# Building a minibinder around a tryptophan on an ArsR-family regulator

A tryptophan sits in the helical stretch near the C-terminus of this target, a bacterial transcriptional regulator of the ArsR family. Its broad indole ring lies among leucines and charged residues, and our 93-residue starting minibinder laid two helices against that surface. Every structure and every effect on binding described here came from computation, and none was measured.

Target sequence: MTATQALDNTMMALADPTRRAILQKLGLGEARVTELAAPFDMSLNAVSKHIRVLERAKLVKRRRAGREHFLTLNPKPLDAAAFWIDTQRALWNRRLDKLERALLEDDED

Starting binder: SAEEIEEEVEEQAERLERLFERALKIIARRFARSGSRRSRRKGERLLERVEELVRSFFDWVSILSAVFGINFDDVFELLREQLEKLREIREER

Predicted structure:
Amino acid sequence: MTATQALDNTMMALADPTRRAILQKLGLGEARVTELAAPFDMSLNAVSKHIRVLERAKLVKRRRAGREHFLTLNPKPLDAAAFWIDTQRALWNRRLDKLERALLEDDED
Amino acid sequence: SAEEIEEEVEEQAERLERLFERALKIIARRFARSGSRRSRRKGERLLERVEELVRSFFDWVSILSAVFGINFDDVFELLREQLEKLREIREER
């Protein structure tokens, strides 16, 4: 999987409020699937579908301990997305600066 | 945070709006009937540059809206109005 495809998968996974809430919970620590489902007004099956999307994007890691399945946040794709977003924010301000300078030069002509 | 992103986008949109209005005045001056061919080419280049910037900002805000779940409908409406003004200027030439 290319870096571009990985970023696309991450952005798609983040574009859902339920999935963002799941990730916020996992940011506080490891959790069982049933613990993640408890605060949502939805079925365990529906929460599991969201978890599978997060697993495909590699945002969530699964660990087995006996019969129990624990989920942890994998921060790597989040760090990559955050870096890309911060880079675009900085570039955007520079684009506006460049336009402003060009307009000032044109006005002086 | 989502709140910081929303505030930053709104500030950028306000700045873009001010720069857009200044650019329209310059473009109108460059397209004036008394202007030279060189002046009109500068106007055309500025028009293209401004359109690209507005479309790029629209795309950028769309990404932020999707990722952070922020409603930017007011910003999108502003940008659509800007694109329509640019289209009208092109058609009148």
């Amino acid at each position: 999987m290319t870096a571009t495809q990985a970023l696309d998968n991450t952005m798609m996974a983040l574009a859902d409020p339920t999935r963002r809430a799941i990730l916020q919970k996992l940011g506080l620590g490891e959790a069982r699937v049933t613990e993640l489902a408890a605060p949502f007004d939805m079925s365990l099956n529906a929460v599991s579908k969201h978890i599978r999307v997060l697993e495909r994007a590699k945002l969530v890691k699964r660990r087995r301990a006996g019969r129990e399945h624990f989920l942890t946040l994998n921060p790597k794709p989040l760090d990559a997305a955050a870096f890309w977003i911060d880079t675009q924010r900085a570039l955007w301000n520079r684009r506006l600066d460049k336009l402003e300078r060009a307009l000032l030069e044109d006005d002086e002509d | 945070s989502a709140e910081e992103i929303e505030e930053e986008v709104e500030e950028q949109a306000e700045r873009l709006e001010r720069l857009f209005e200044r650019a329209l005045k310059i473009i109108a001056r460059r397209f004036a009937r008394s202007g030279s061919r060189r002046s009109r080419r500068k106007g055309e280049r500025l028009l293209e540059r401004v359109e690209e910037l507005v479309r790029s900002f629209f795309d950028w805000v769309s990404i932020l809206s999707a990722v952070f779940g922020i409603n930017f409908d007011d910003v999108f409406e502003l940008l659509r109005e800007q694109l329509e003004k640019l289209r009208e200027i092109r058609e009148e030439r």

The tryptophan is the target's Trp92, and the binder's second helix met it with Leu53, Ser56, Phe57 and Trp60. The first helix ran along the target's Leu96, Leu99 and Leu103, with salt bridges alongside. Each candidate carried edits to the binder and was compared with the reference, meaning the best design up to that point.

## 1. A23E/F57Y

The predicted affinity for A23E/F57Y was severely compromised. The binder's Ala23 had rested against the target's Leu103, and Phe57 against Trp92. The candidate found no reliable pose, so its new contacts could not be read. Both edits brought polar groups to nonpolar contacts, where shedding water was probably costly.

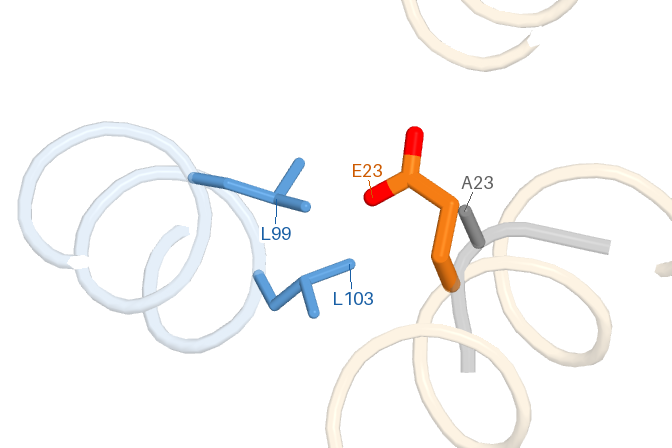
A23E near the target's Leu99 and Leu103, with the old side chain in gray, the new one in orange and target residues in blue. Throughout, dashed lines are the polar contacts of just the one model drawn; the text goes by what most predictions agree on, which may be fewer bonds.

## 2. L19H/G69F

L19H/G69F was modelled as a worse binder than the reference. The binder's Leu19 had nestled among the target's Leu96, Leu99, Glu100 and Leu103, while Gly69, in a loop, only grazed Arg20. No dependable complex emerged. A polar histidine may have suited the leucine patch poorly, or phenylalanine may have strained the loop.

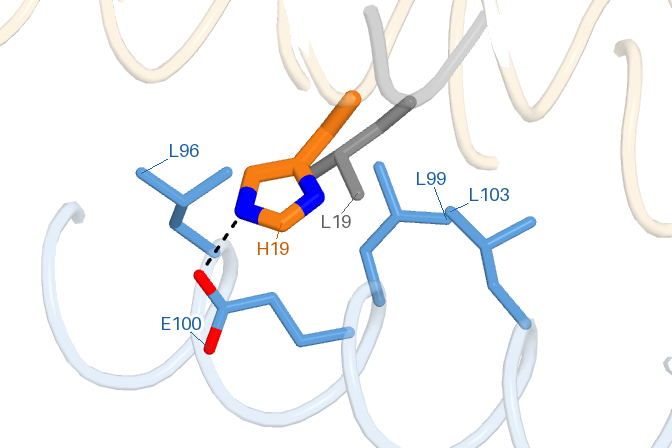
L19H with the target's Leu96, Leu99, Glu100 and Leu103.

## 3. E8D/L53A/F68N

Predicted affinity for E8D/L53A/F68N went down, and the binder's placement became uncertain. Its Glu8 had paired with the target's Arg89, Leu53 had lain against Trp92, Arg95 and Leu99, and Phe68 had covered Ile85. Aspartate kept the negative charge, so the hydrophobic surface lost at 53 and 68 seemed the likelier cause.

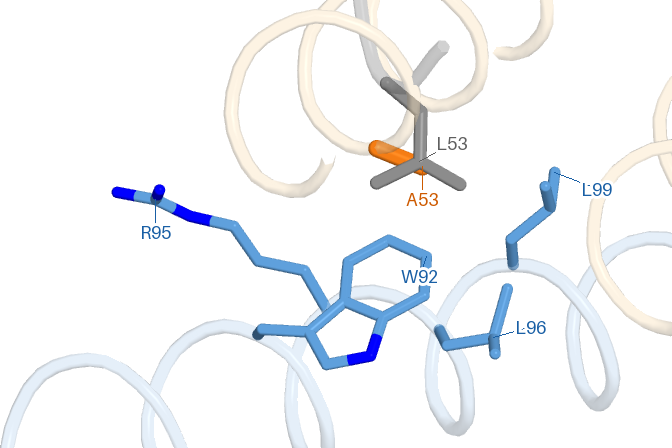
L53A with the target's Trp92, Arg95, Leu96 and Leu99.

## 4. R15E/F57K/L64V

R15E/F57K/L64V produced much weaker predicted binding, with no trustworthy pose. The binder's Arg15 had formed salt bridges to the target's Asp97 and Glu100, which a glutamate would be expected to repel. Lysine replaced the ring that had met Trp92, and valine shortened a residue only just reaching Ile85. Either new charge could have done harm.

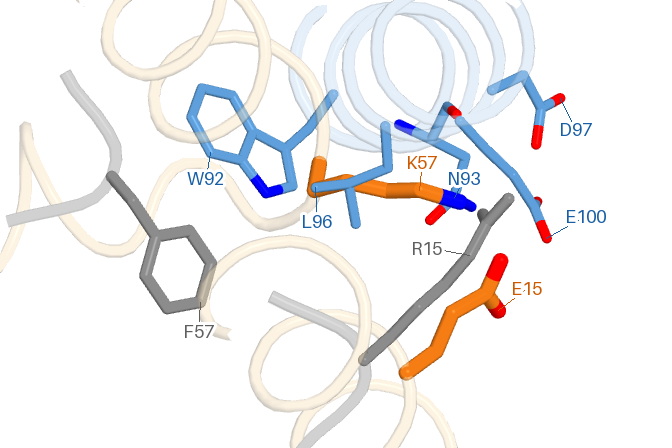
R15E and F57K, overlaid on the earlier design's pose, with the target's Trp92, Asn93, Leu96, Asp97 and Glu100.

## 5. I5E/S56A/F57I

With I5E/S56A/F57I, computed affinity was compromised. The binder's Ile5 had brushed the target's Arg89, and Ser56 and Phe57 had both contacted Trp92. This candidate also lacked a convincing pose. Isoleucine is hydrophobic but has no flat face to offer an indole, which may have mattered, although the other edits could not be excluded.

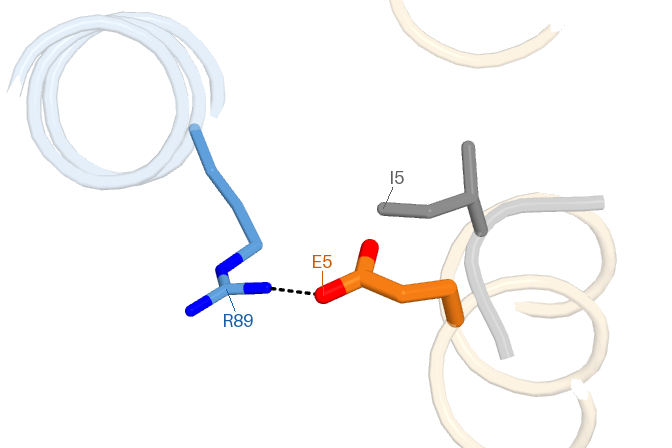
I5E beside the target's Arg89.

## 6. R49W/S56G

R49W/S56G was predicted to bind better than the reference. The binder's Arg49 had hardly reached the target's Lys98, Leu99 and Ala102, whereas Trp49 settled against them. The indole plausibly buried more nonpolar surface while removing a positive charge near Lys98. Gly56 gave up most of serine's contact with Trp92.

Elsewhere, the binder's Glu8 packed against Arg89, and Arg22 gained a salt bridge to Asp107. Neither edit was tested alone, and both were carried forward in the new reference.

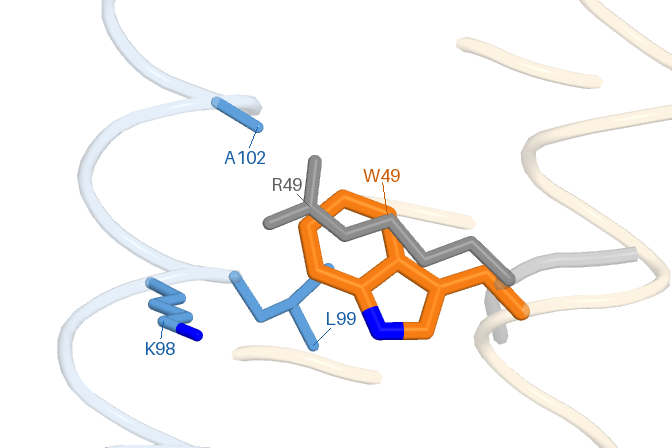
R49W with the target's Lys98, Leu99 and Ala102.

## 7. R22Y/V67I

Predicted affinity for R22Y/V67I stayed about the same. The binder's Tyr22 kept arginine's contact with the target's Leu103, added Leu104, and replaced the salt bridge to Asp107 with a hydrogen bond. At 67, valine had touched Leu14, while isoleucine touched Met11 and made a backbone hydrogen bond to Arg20. These looked like even trades, and the reference stood.

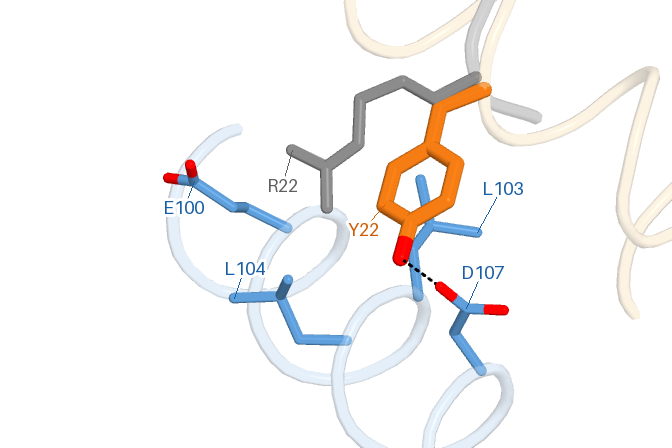
R22Y with the target's Glu100, Leu103, Leu104 and Asp107.

## 8. R15L/L19S/L53E

R15L/L19S/L53E led to far weaker modelled binding and no credible pose. The binder lost the charge that had paired Arg15 with the target's Asp97 and Glu100. Leu19 and Leu53, which had both pressed on the target's Leu99, became a small polar residue and an acid. Stripping the hydrophobic middle from both helices probably left little to hold the complex together.

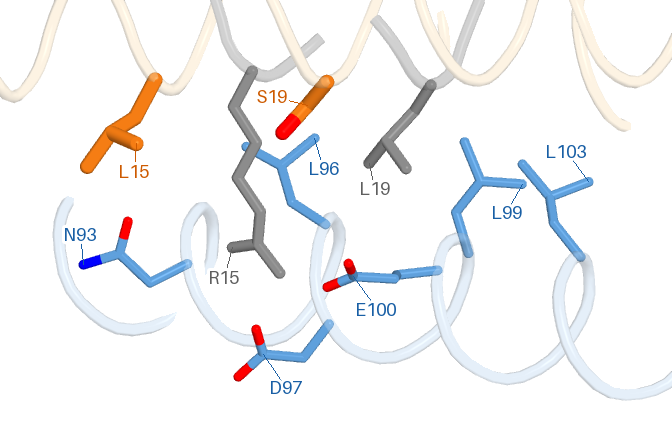
L19S and R15L, overlaid on the earlier design's pose, with the target's Asn93, Leu96, Asp97, Leu99, Glu100 and Leu103.

## 9. F57M/W60T/F68V

Computed affinity suffered with F57M/W60T/F68V. The binder's Met57 still reached the target's Trp92. However, Trp60 had spanned Trp84, Ile85, Gln88, Arg89 and Trp92, and threonine merely skimmed Gln88 and Trp92. Val68 lost hold of Ile85, which Leu64 now contacted. The smaller side chains apparently left this end of the site underfilled.

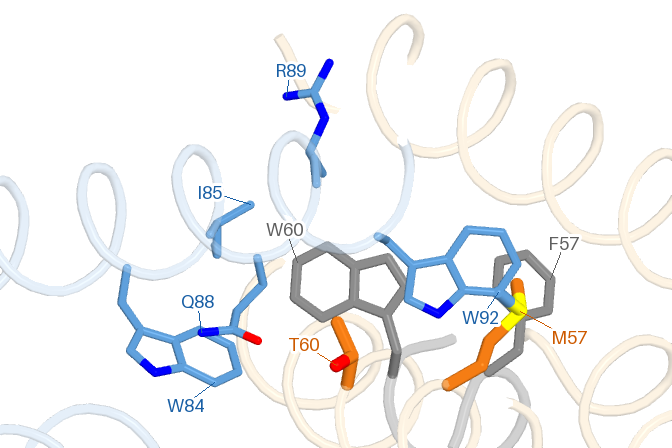
W60T and F57M with the target's Trp84, Ile85, Gln88, Arg89 and Trp92.

## 10. L19V/R30E

L19V/R30E came out as a poorer binder than the reference in the prediction. The binder's Val19 kept the target's Leu96, Leu99 and Glu100 but fell short of Leu103. Glu30 put a negative charge beside Asp106, formerly arginine's salt-bridge partner.

The binder's Lys42 picked up Asp106 and Leu16 reached Trp92, but Ile5 lost Arg89, and Gln12 lost Asn93 and Leu96. Both thinner packing and charge repulsion could have contributed.

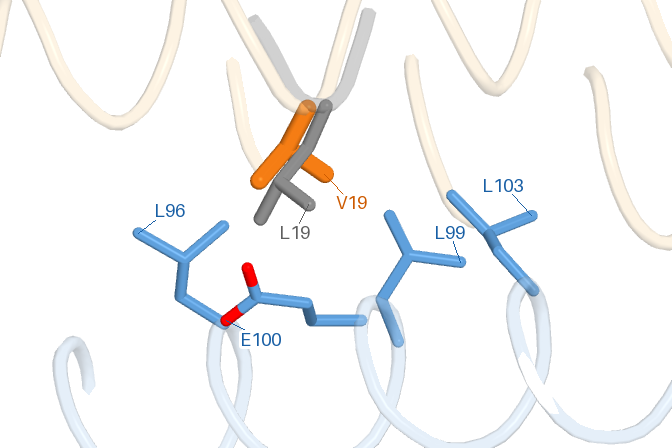
L19V with the target's Leu96, Leu99, Glu100 and Leu103.

## 11. A23F/R29H

Predicted affinity for A23F/R29H was essentially unchanged, so neither edit was kept. The binder's Phe23 met the target's Leu103 just as alanine had. Set beside candidate 1, this suggested that the position tolerated bulk more readily than charge. His29 dropped arginine's salt bridge to Asp107, perhaps cheaply because Arg22 also served that acid in the reference.

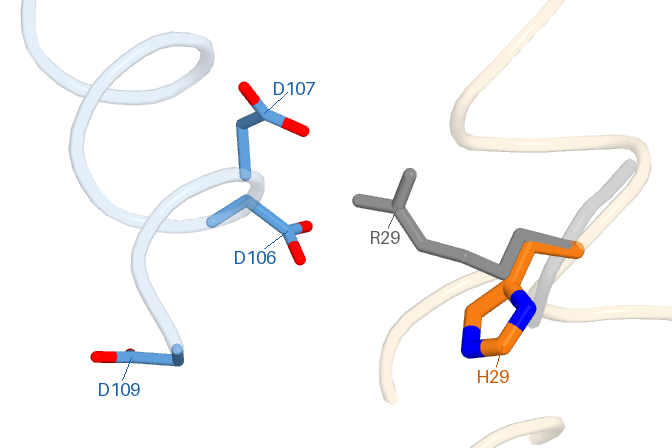
R29H with the target's Asp106, Asp107 and Asp109.

## 12. L53M/I63V

L53M/I63V left modelled binding roughly unaltered, and the reference stayed. The binder's Met53 held on to the target's Trp92 and Arg95 and swapped Leu99 for Leu96. Unlike the earlier alanine and glutamate, it preserved a sizeable hydrophobic side chain, which may explain the tolerance. Val63 retained only a faint contact with Trp84, at no evident cost.

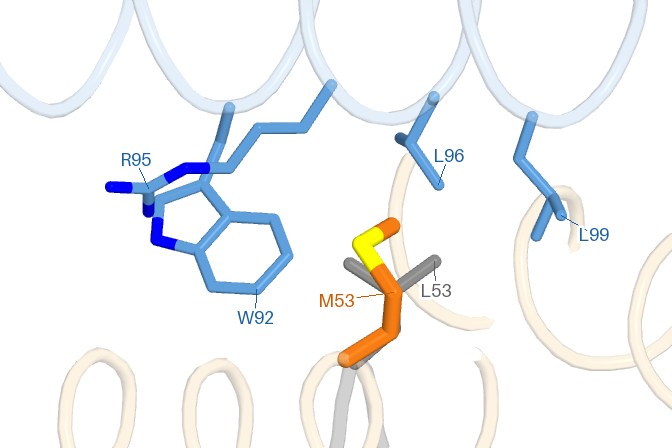
L53M with the target's Trp92, Arg95, Leu96 and Leu99.

## 13. Q12L/R15Q

Expected affinity held about level with Q12L/R15Q, and the edits were set aside. The binder's Leu12 traded glutamine's hydrogen bond to the target's Asn93 for packing against Trp92 and Asn93, while keeping Leu96. Gln15 also kept Leu96 but lost the salt bridges to Asp97 and Glu100. Contact with Ile85 passed from the binder's Trp60 to Leu64. Added hydrophobic contact may have offset the lost polar bonds.

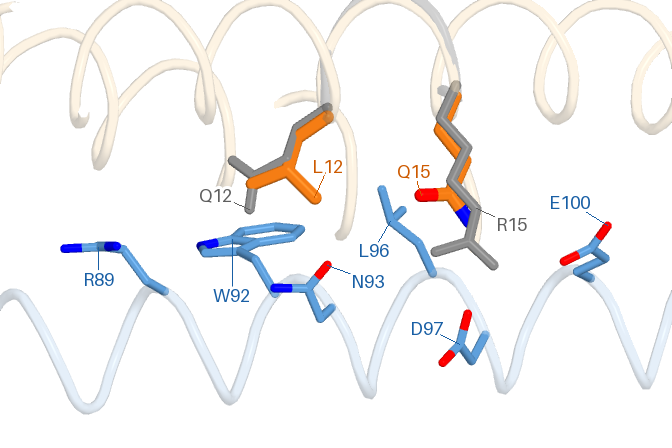
R15Q and Q12L with the target's Arg89, Trp92, Asn93, Leu96, Asp97 and Glu100.

## 14. E8D/W60F

E8D/W60F was computed to be a better binder than the reference. The binder's Asp8 kept the salt bridge to the target's Arg89, with less packing. Phe60 still met Trp84, Gln88, Arg89 and Trp92, leaving Ile85 to Leu64, and Gln12 gained a hydrogen bond to the backbone of Arg89.

The more compact side chains may have let the helices seat better, with phenylalanine preserving coverage that threonine had lost. E8D had also appeared in candidate 3, which made the other edits there more suspect. This pair became the reference.

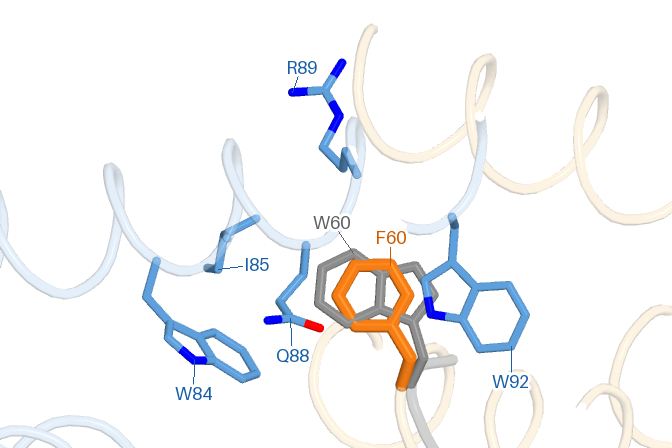
W60F with the target's Trp84, Ile85, Gln88, Arg89 and Trp92.

## 15. R22N/L64Y/V67L

Predicted affinity for R22N/L64Y/V67L fell sharply. The binder's Arg22, paired with the target's Glu100 in this reference, became an asparagine that scarcely reached Leu103. Tyr64 added Arg89 to its Ile85 contact. Leu67 added Met11 and Ile85 to Leu14 but lost a backbone hydrogen bond to Arg20.

The binder's Arg30 gained a salt bridge to Asp109, while Ile5 lost Arg89 and Gln12 lost its hydrogen bonds to Arg89 and Asn93. Extra bulk near Ile85 may have displaced the first helix, though the contacts did not fully explain so large a drop.

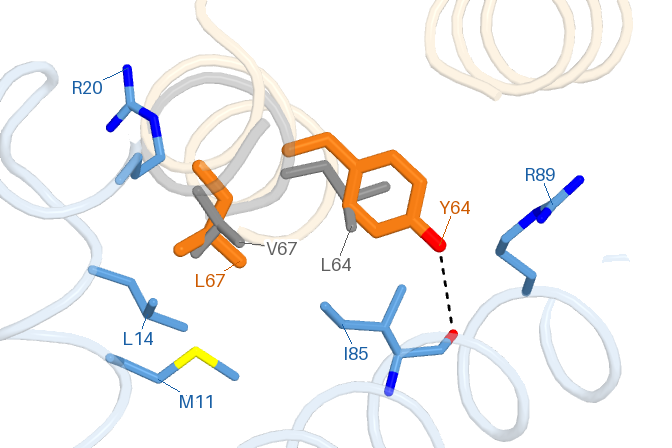
V67L and L64Y with the target's Met11, Leu14, Arg20, Ile85 and Arg89.

## 16. I5V/K42R/F68L

I5V/K42R/F68L gave tighter predicted binding. The binder's Val5 touched the target's Ile85 as well as Arg89. Lys42 had lacked a steady partner, but Arg42 formed a salt bridge to Asp106. Leu68 stayed on Ile85, which valine had failed to do, and Val67 gained Met11. A closer fit at one end and a charge pair at the other could both have helped, and all three edits were kept.

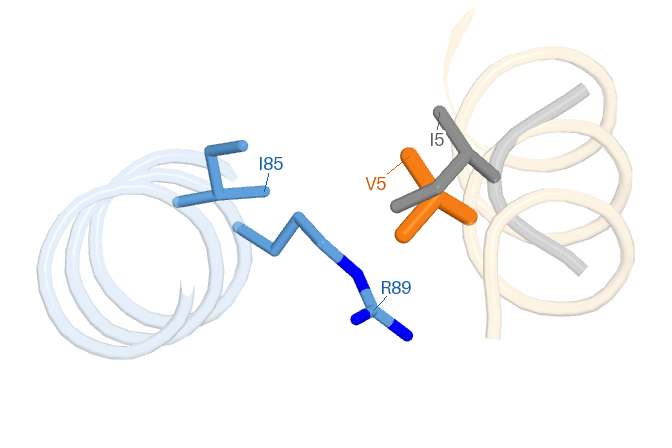
I5V with the target's Ile85 and Arg89.

## What this target wants from a binder

The best design overall was candidate 16, which combined I5V/E8D/K42R/R49W/S56G/W60F/F68L. It had a confidently modelled interface and was predicted to bind far better than the start.

Final binder: SAEEVEEDVEEQAERLERLFERALKIIARRFARSGSRRSRRRGERLLEWVEELVRGFFDFVSILSAVLGINFDDVFELLREQLEKLREIREER

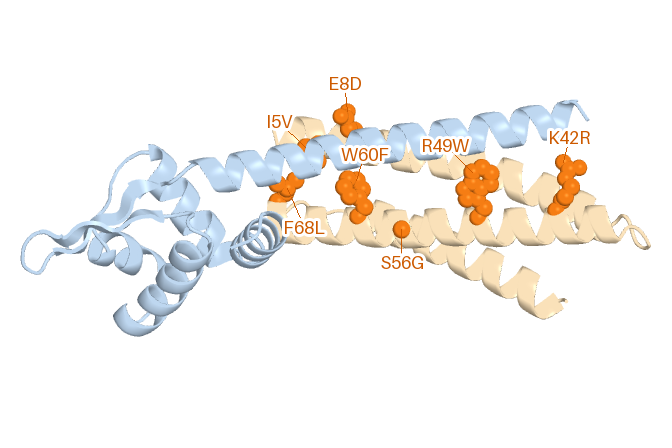
The final complex, with the target in pale blue, the binder in pale orange and side chains that differ from the start as orange spheres.

Because edits always came in groups, these preferences are inferences. The predictions favor a continuous hydrophobic face over the target's Trp92, Leu96, Leu99 and Leu103. On the binder, that means leucine at 19, leucine or methionine at 53, a nonpolar residue at 23 and phenylalanine at 57. Every candidate that replaced Leu19 or Phe57 was predicted to bind worse. Tryptophan at 49 extends the face toward the target's Lys98 and Ala102, and an aromatic ring at 60, preferably phenylalanine, covers Gln88 and Arg89.

Around the target's Ile85, the predictions favor moderate aliphatic side chains, namely the binder's Val5, Leu64 and Leu68. Along the edges they favor complementary charge: an acid at binder position 8 for Arg89, and arginines at 15, 22, 30 and 42 for the acidic run from Asp97 to Asp107. Some of those salt bridges appear replaceable when new packing compensates.

The changes to avoid, by the same predictions, are polar or undersized residues in the hydrophobic face, acids opposite the target's acids, and either hollowing out or crowding the region around Ile85.